Researcher: Which surface of the target, a DUF177 domain-containing protein from a Flavobacteriales bacterium, does this minibinder cover?

Target: MPIRSEHTIAFSGLKDGRHDFHYAVGAPFFQDRSDEEVHDADLRVTVELDKSPSMLVTLIHVSGTVQVDCDHCNTPLDFPLEGDQRQIFRFTGQDPNGDDEEIVGLDPHAHEVDLGHYIYECVRLALPIRRVHAPGQCDPEVELSDEPASPNEDTDAPDPRWKALEALKDQRS

Starting binder: SRLMKRRLKEMKDIVKFIRERKLSEDFYQAVRFNYLAFKKYFKKFEAGEISYAQLYNYYEMFANAIYALLLKYIASLQ

Backbone model:
Amino acid sequence: MPIRSEHTIAFSGLKDGRHDFHYAVGAPFFQDRSDEEVHDADLRVTVELDKSPSMLVTLIHVSGTVQVDCDHCNTPLDFPLEGDQRQIFRFTGQDPNGDDEEIVGLDPHAHEVDLGHYIYECVRLALPIRRVHAPGQCDPEVELSDEPASPNEDTDAPDPRWKALEALKDQRS
Amino acid sequence: SRLMKRRLKEMKDIVKFIRERKLSEDFYQAVRFNYLAFKKYFKKFEAGEISYAQLYNYYEMFANAIYALLLKYIASLQ
Repeated sequence: MPIRSEHTIAFSGLKDGRHDFHYAVGAPFFQDRSDEEVHDADLRVTVELDKSPSMLVTLIHVSGTVQVDCDHCNTPLDFPLEGDQRQIFRFTGQDPNGDDEEIVGLDPHAHEVDLGHYIYECVRLALPIRRVHAPGQCDPEVELSDEPASPNEDTDAPDPRWKALEALKDQRS
Repeated sequence: SRLMKRRLKEMKDIVKFIRERKLSEDFYQAVRFNYLAFKKYFKKFEAGEISYAQLYNYYEMFANAIYALLLKYIASLQ
């Protein structure tokens, strides 16, 4: 028996057009996803869902604060966070054509959509890679340097890491 | 730059490859996330918000993450 997530929208009874949904997201949301970087959160989430016969267009907005480790001093940092992400769900058995991996296929007979993963994705995409305290706010007992790698490119060849895809060329599920 | 645009396209093609073969959903979503994250920084580079050296560092980080996911998935088929 599937368990309805608190971020699931039952859309089949909605009229076409725009609908708004609001959620509060805290530490349990990240704990349930075994996230090792976000220790705590106080986030407000707004989803604008636009229903049409062929698709759902969702615009996810998150704002608030997350607690992560400072990449400079490795002590807790309350990081102010704001982000948005558009997620499109199409009601079709066909994959979307072209290069837009922001489009996800939805079962043509679905009556609800679980936005949990996409809310999580929006939060993680809104976090910068390097998160640091404002100057002078780091724990004075710890000093670390963060040096970016130098550019090191001298070939036009495809990235050699992708040769590993050969092991999967005959795989299908 | 021309190189980083090609690298972005390579990542997109990997995500498409995984999706078209309907491989593991967890694998697809994890790889897709890394592509989307790099694409975000690529757009910041195009907007002049980060340097080429920063973009290159971001590429290496996300590409290594995708590579690790790929190797882990291949190993799971053993």

Modeller: Its three helices cover an acidic loop, the helix and loop from target His117 to Ile129, and a tail presenting target Trp162, Leu165 and Leu168. All structures and binding effects here are computed, not measured. Each binder mutant is compared with the template, the best design so far.

Researcher: Consider lysine in place of Leu36 and histidine in place of Tyr67. Do they raise, lower or preserve binding?

Modeller: They lower predicted binding. In helix 2, Lys36 keeps leucine's contact with target Leu125 and trades target Glu102 for a salt bridge to Glu121, while binder Val15 and Arg19 lose target Glu101. In helix 3, His67 still rests against target Arg161.

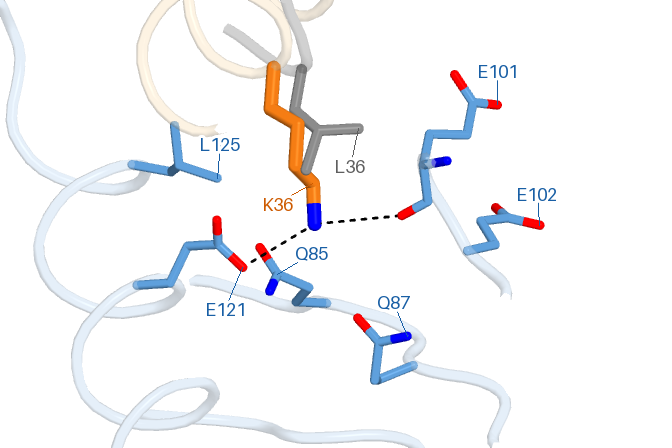
Lysine in place of Leu36 near target Glu121 and Leu125, with the old side chain gray, the new one orange and target residues blue. These views use one predicted model apiece and draw its polar contacts as dashes; the description keeps to bonds found in a majority of the models.

Researcher: Does histidine in place of Tyr67 alone render the binder less effective?

Modeller: No, it is predicted to be about equally effective. Either ring lies against target Arg161. That implicates Lys36 in the previous loss, perhaps because a charge fits poorly beside target Leu125.

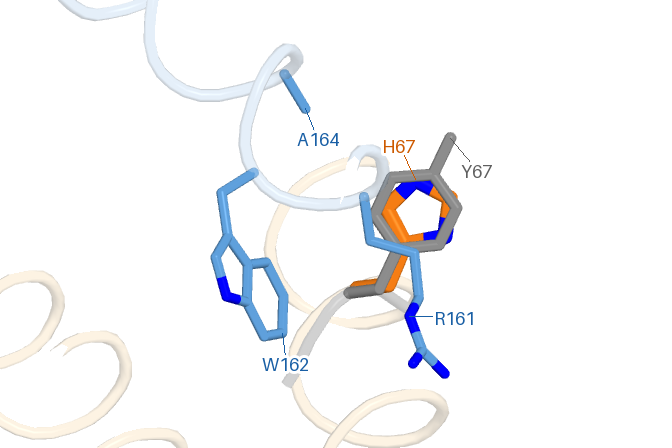
Histidine in place of Tyr67, near target Arg161 and Trp162.

Researcher: Is binding lost with glutamate in place of Gln29 and arginine in place of Tyr59?

Modeller: No, predicted binding improves, and this becomes the template. In helix 2, Glu29 still touches target His117 but loses glutamine's hydrogen bond to it. In helix 3, Arg59 gives up a hydrogen bond to target Asp159 and approaches the similarly charged target Arg161. Neither explains the gain, though binder Arg6 adds a salt bridge to target Asp156.

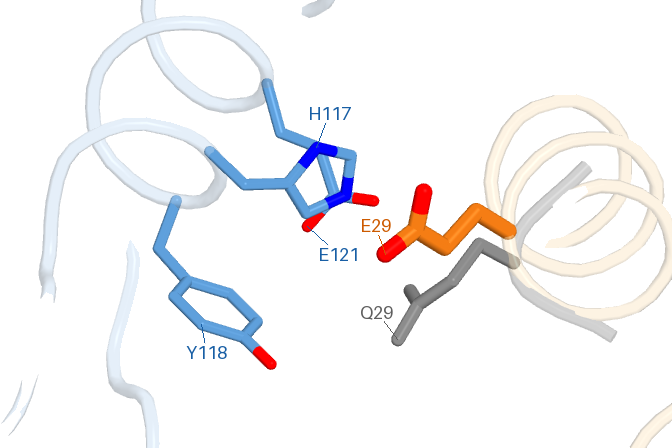
Glutamate in place of Gln29, near target His117 and Tyr118.

Researcher: What's tyrosine back in place of Arg59 likely to do to binding?

Modeller: The predictions say diminish it. The hydrogen bond to target Asp159 returns, while binder Arg6 and Lys16 lose bonds to the target backbone. Arginine stays; it may better suit this acidic stretch.

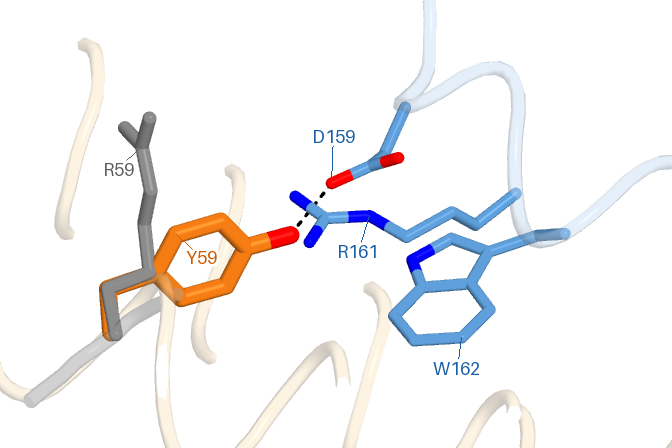
Tyrosine in place of Arg59, near target Asp159 and Arg161.

Researcher: Could valine in place of Arg32, with threonine in place of Gln54, boost affinity?

Modeller: No, predicted binding falls sharply, and no reliable bound arrangement emerges. In the template, Arg32 hydrogen-bonds to target Gln87 and pairs with target Glu121, whereas Gln54 has no steady partner. Short, nonpolar valine can make neither bond, so it is the likelier cause, though the changes aren't separated.

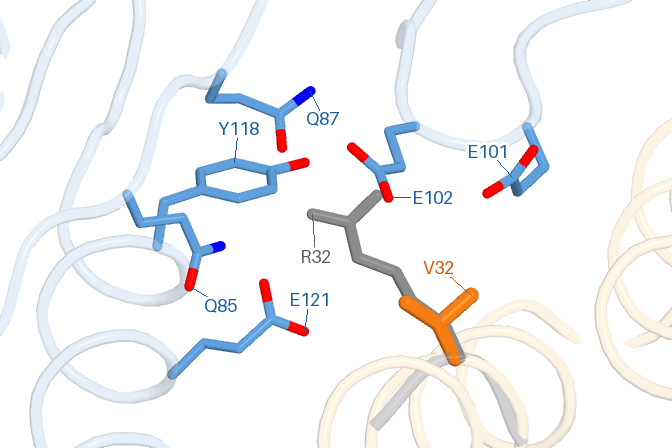
Valine in place of Arg32, laid onto the template's pose near target Gln87 and Glu121.

Researcher: Consider histidine in place of Tyr67 on the current template. Does binding rise, fall or hold?

Modeller: It is predicted to hold. The contact with target Arg161 again survives, suggesting that the smaller ring suffices. The template keeps tyrosine.

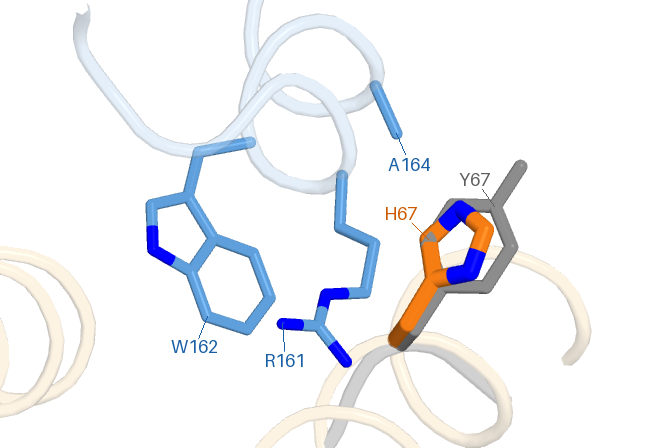
Histidine in place of Tyr67, beside target Arg161 and Ala164.

Researcher: Do alanine in place of Ser1 and threonine in place of Leu23 render the binder less effective?

Modeller: Yes, far less effective in the predictions. Position 1 has no steady contact either way. In the loop after helix 1, Thr23 loses leucine's contact with target Gln171, and binder Arg21 and Lys22 lose backbone bonds to target Ser173. Leucine may help hold that loop against the tail.

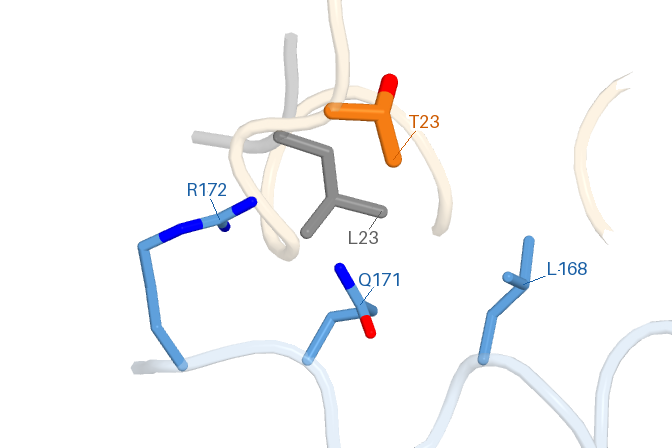
Threonine in place of Leu23, near target Leu168 and Gln171.

Researcher: Is binding lost with asparagine in place of Lys22?

Modeller: No, predicted binding is preserved. This loop position loses its backbone hydrogen bond to target Ser173, so that bond alone seems dispensable.

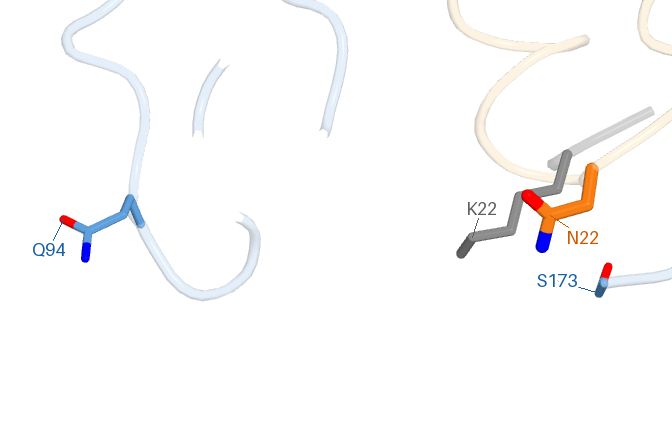
Asparagine in place of Lys22, near target Gln94 and Ser173.

Researcher: What's glutamine in place of Glu60 likely to do?

Modeller: It is expected to diminish binding. The salt bridge from helix 3 to target Arg161 becomes a hydrogen bond. The side chains are similar in size, so charge probably matters, and a new bridge from binder Arg59 to target Asp159 doesn't compensate.

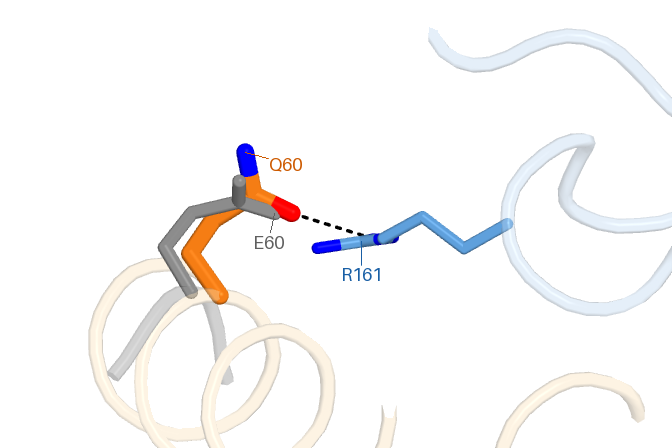
Glutamine in place of Glu60, near target Arg161.

Researcher: Could histidine in place of Arg2 boost affinity?

Modeller: No, predicted binding stays level. Neither residue steadily engages the target from the start of helix 1, and the template is unchanged.

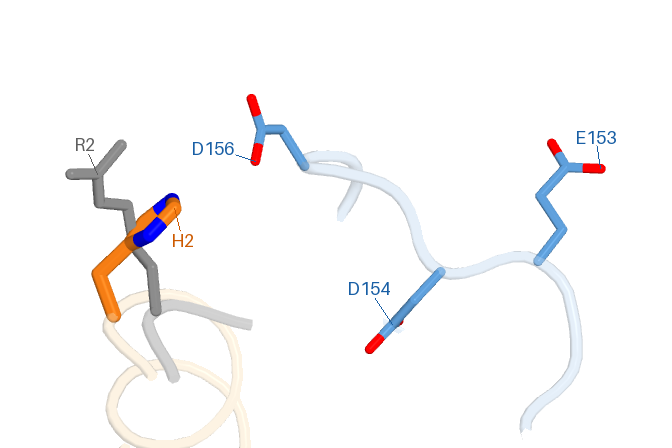
Histidine in place of Arg2, near target Glu153, Asp154 and Asp156.

Researcher: Consider phenylalanine in place of Glu29. Does it raise, lower or preserve binding?

Modeller: It raises predicted binding greatly and joins the template. Glutamate touches target His117, whereas phenylalanine lies against both that residue and target Tyr118. An aromatic face probably suits those rings better than a carboxylate does. Binder Glu25 also gains contact with target His117.

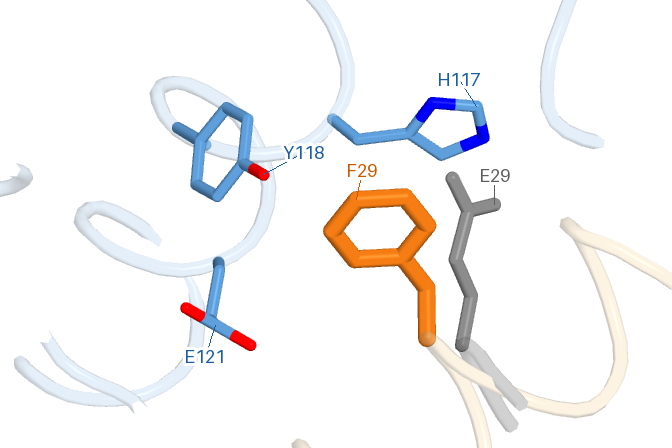
Phenylalanine in place of Glu29, near target His117 and Tyr118.

Researcher: Does glycine in place of Ala37 render the binder less effective?

Modeller: Yes, less effective as modelled. Both only graze target Leu125, so contacts don't explain it. Flexible glycine may destabilize helix 2.

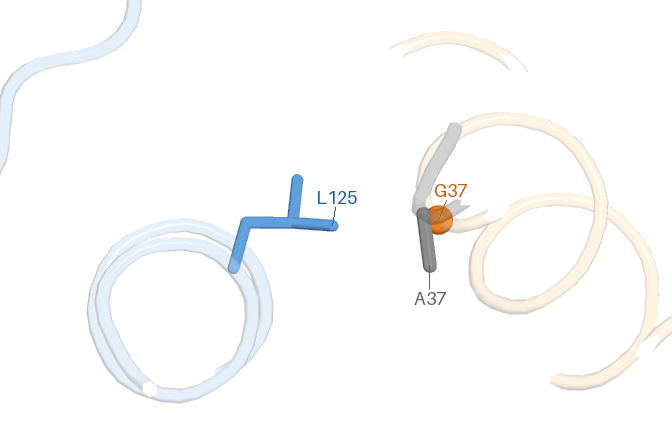
Glycine in place of Ala37, near target Leu125.

Researcher: Is binding lost with isoleucine in place of Arg19 and leucine in place of Lys40?

Modeller: No, it's predicted to be preserved. In helix 1, Ile19 gives up target Val104 and Gly105 and just brushes target Gln94. In helix 2, Leu40 cannot make lysine's hydrogen bonds to the backbone of target Leu125 and Leu127. Why these losses cost so little is unclear, and neither change is kept.

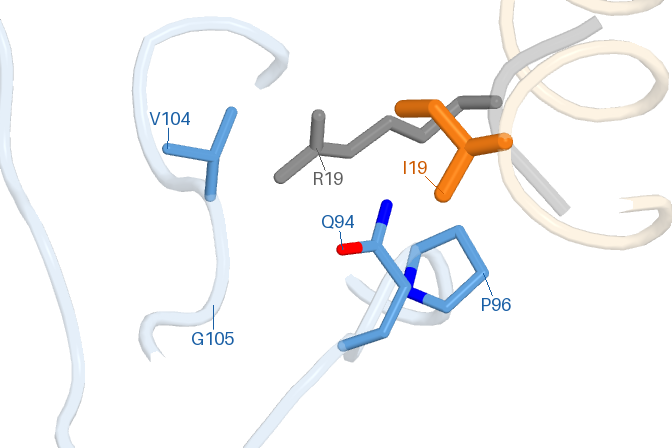
Isoleucine in place of Arg19, near target Gln94, Val104 and Gly105.

Researcher: What are leucine in place of Phe27 and valine in place of Leu36 likely to do?

Modeller: They are expected to weaken binding. Leu27 loses phenylalanine's contact with target Leu168, and Val36 keeps target Glu101 and Leu125 but no longer reaches Glu121. Both helix 2 side chains shrink, and either could loosen the fit.

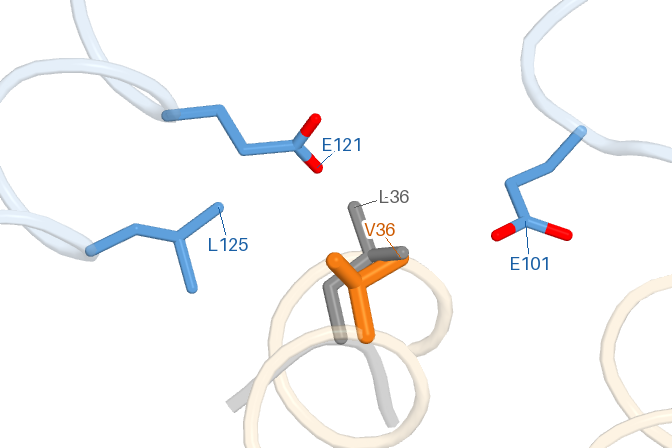
Valine in place of Leu36, near target Glu101, Glu121 and Leu125.

Researcher: Could tryptophan in place of Phe29, with leucine in place of Met61, boost affinity?

Modeller: No, predicted binding drops. Trp29 still meets target His117 and Tyr118, and Leu61 in helix 3 still meets target Ile129. However, binder Glu25 loses target His117, and binder Arg32 loses target Tyr118. The larger ring may displace its neighbours, but leucine could also be responsible.

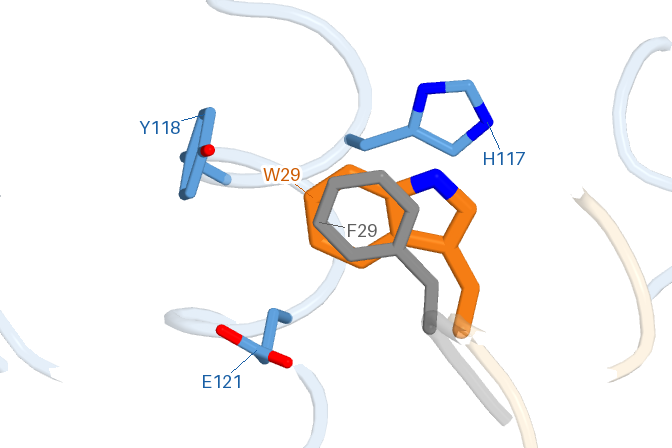
Tryptophan in place of Phe29, near target His117 and Tyr118.

Researcher: Consider tyrosine in place of Phe33 and glutamate in place of Met61. Does binding rise, fall or hold?

Modeller: It is predicted to rise, and both changes are kept. In helix 2, Tyr33 retains phenylalanine's contacts with target Arg124 and Leu125. Glu61 keeps target Ile129 and adds a salt bridge to target Arg130. That bridge plausibly helps, though no mutant isolates it.

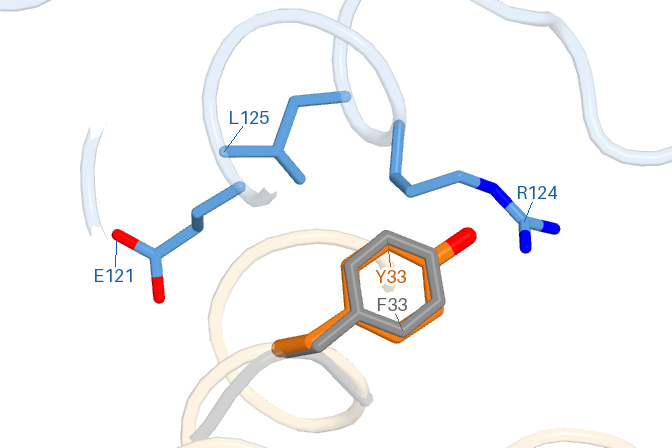
Tyrosine in place of Phe33, near target Arg124 and Leu125.

Researcher: Which design is best overall?

Modeller: The one carrying Phe29, Tyr33, Arg59 and Glu61, predicted to bind far better than the start: SRLMKRRLKEMKDIVKFIRERKLSEDFYFAVRYNYLAFKKYFKKFEAGEISYAQLYNYREEFANAIYALLLKYIASLQ

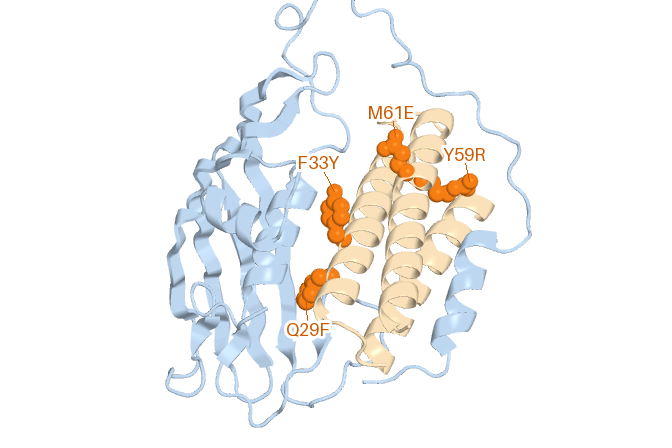
The final complex, with the target pale blue, the binder pale orange and side chains that differ from the start as orange spheres.

Researcher: What does this target want from a binder?

Modeller: The predictions most clearly favor phenylalanine at binder position 29, against target His117 and Tyr118. They also favor complementary charges: Glu60 for target Arg161, Arg59 near the acidic stretch, where it pairs with target Asp154 in the final model, and probably Arg32 for target Glu121. Tyr33 and Glu61 are favored together, facing target Arg124 and Arg130 respectively.

Large nonpolar side chains appear preferred at binder positions 23, 27 and 36, though that evidence comes from paired changes. Binder Ile14, Phe17, Ile66, Leu70 and Ile74 cover target Trp162, Leu165 and Leu168, but no mutant tests them. Binder positions 2, 19, 22, 40 and 67 tolerate the changes tried.

The predictions argue against glycine at 37 and neutralizing Glu60 and, less certainly, against shortening Arg32 or Leu23, shrinking Phe27 and Leu36 together, putting lysine at 36, or combining tryptophan at 29 with leucine at 61.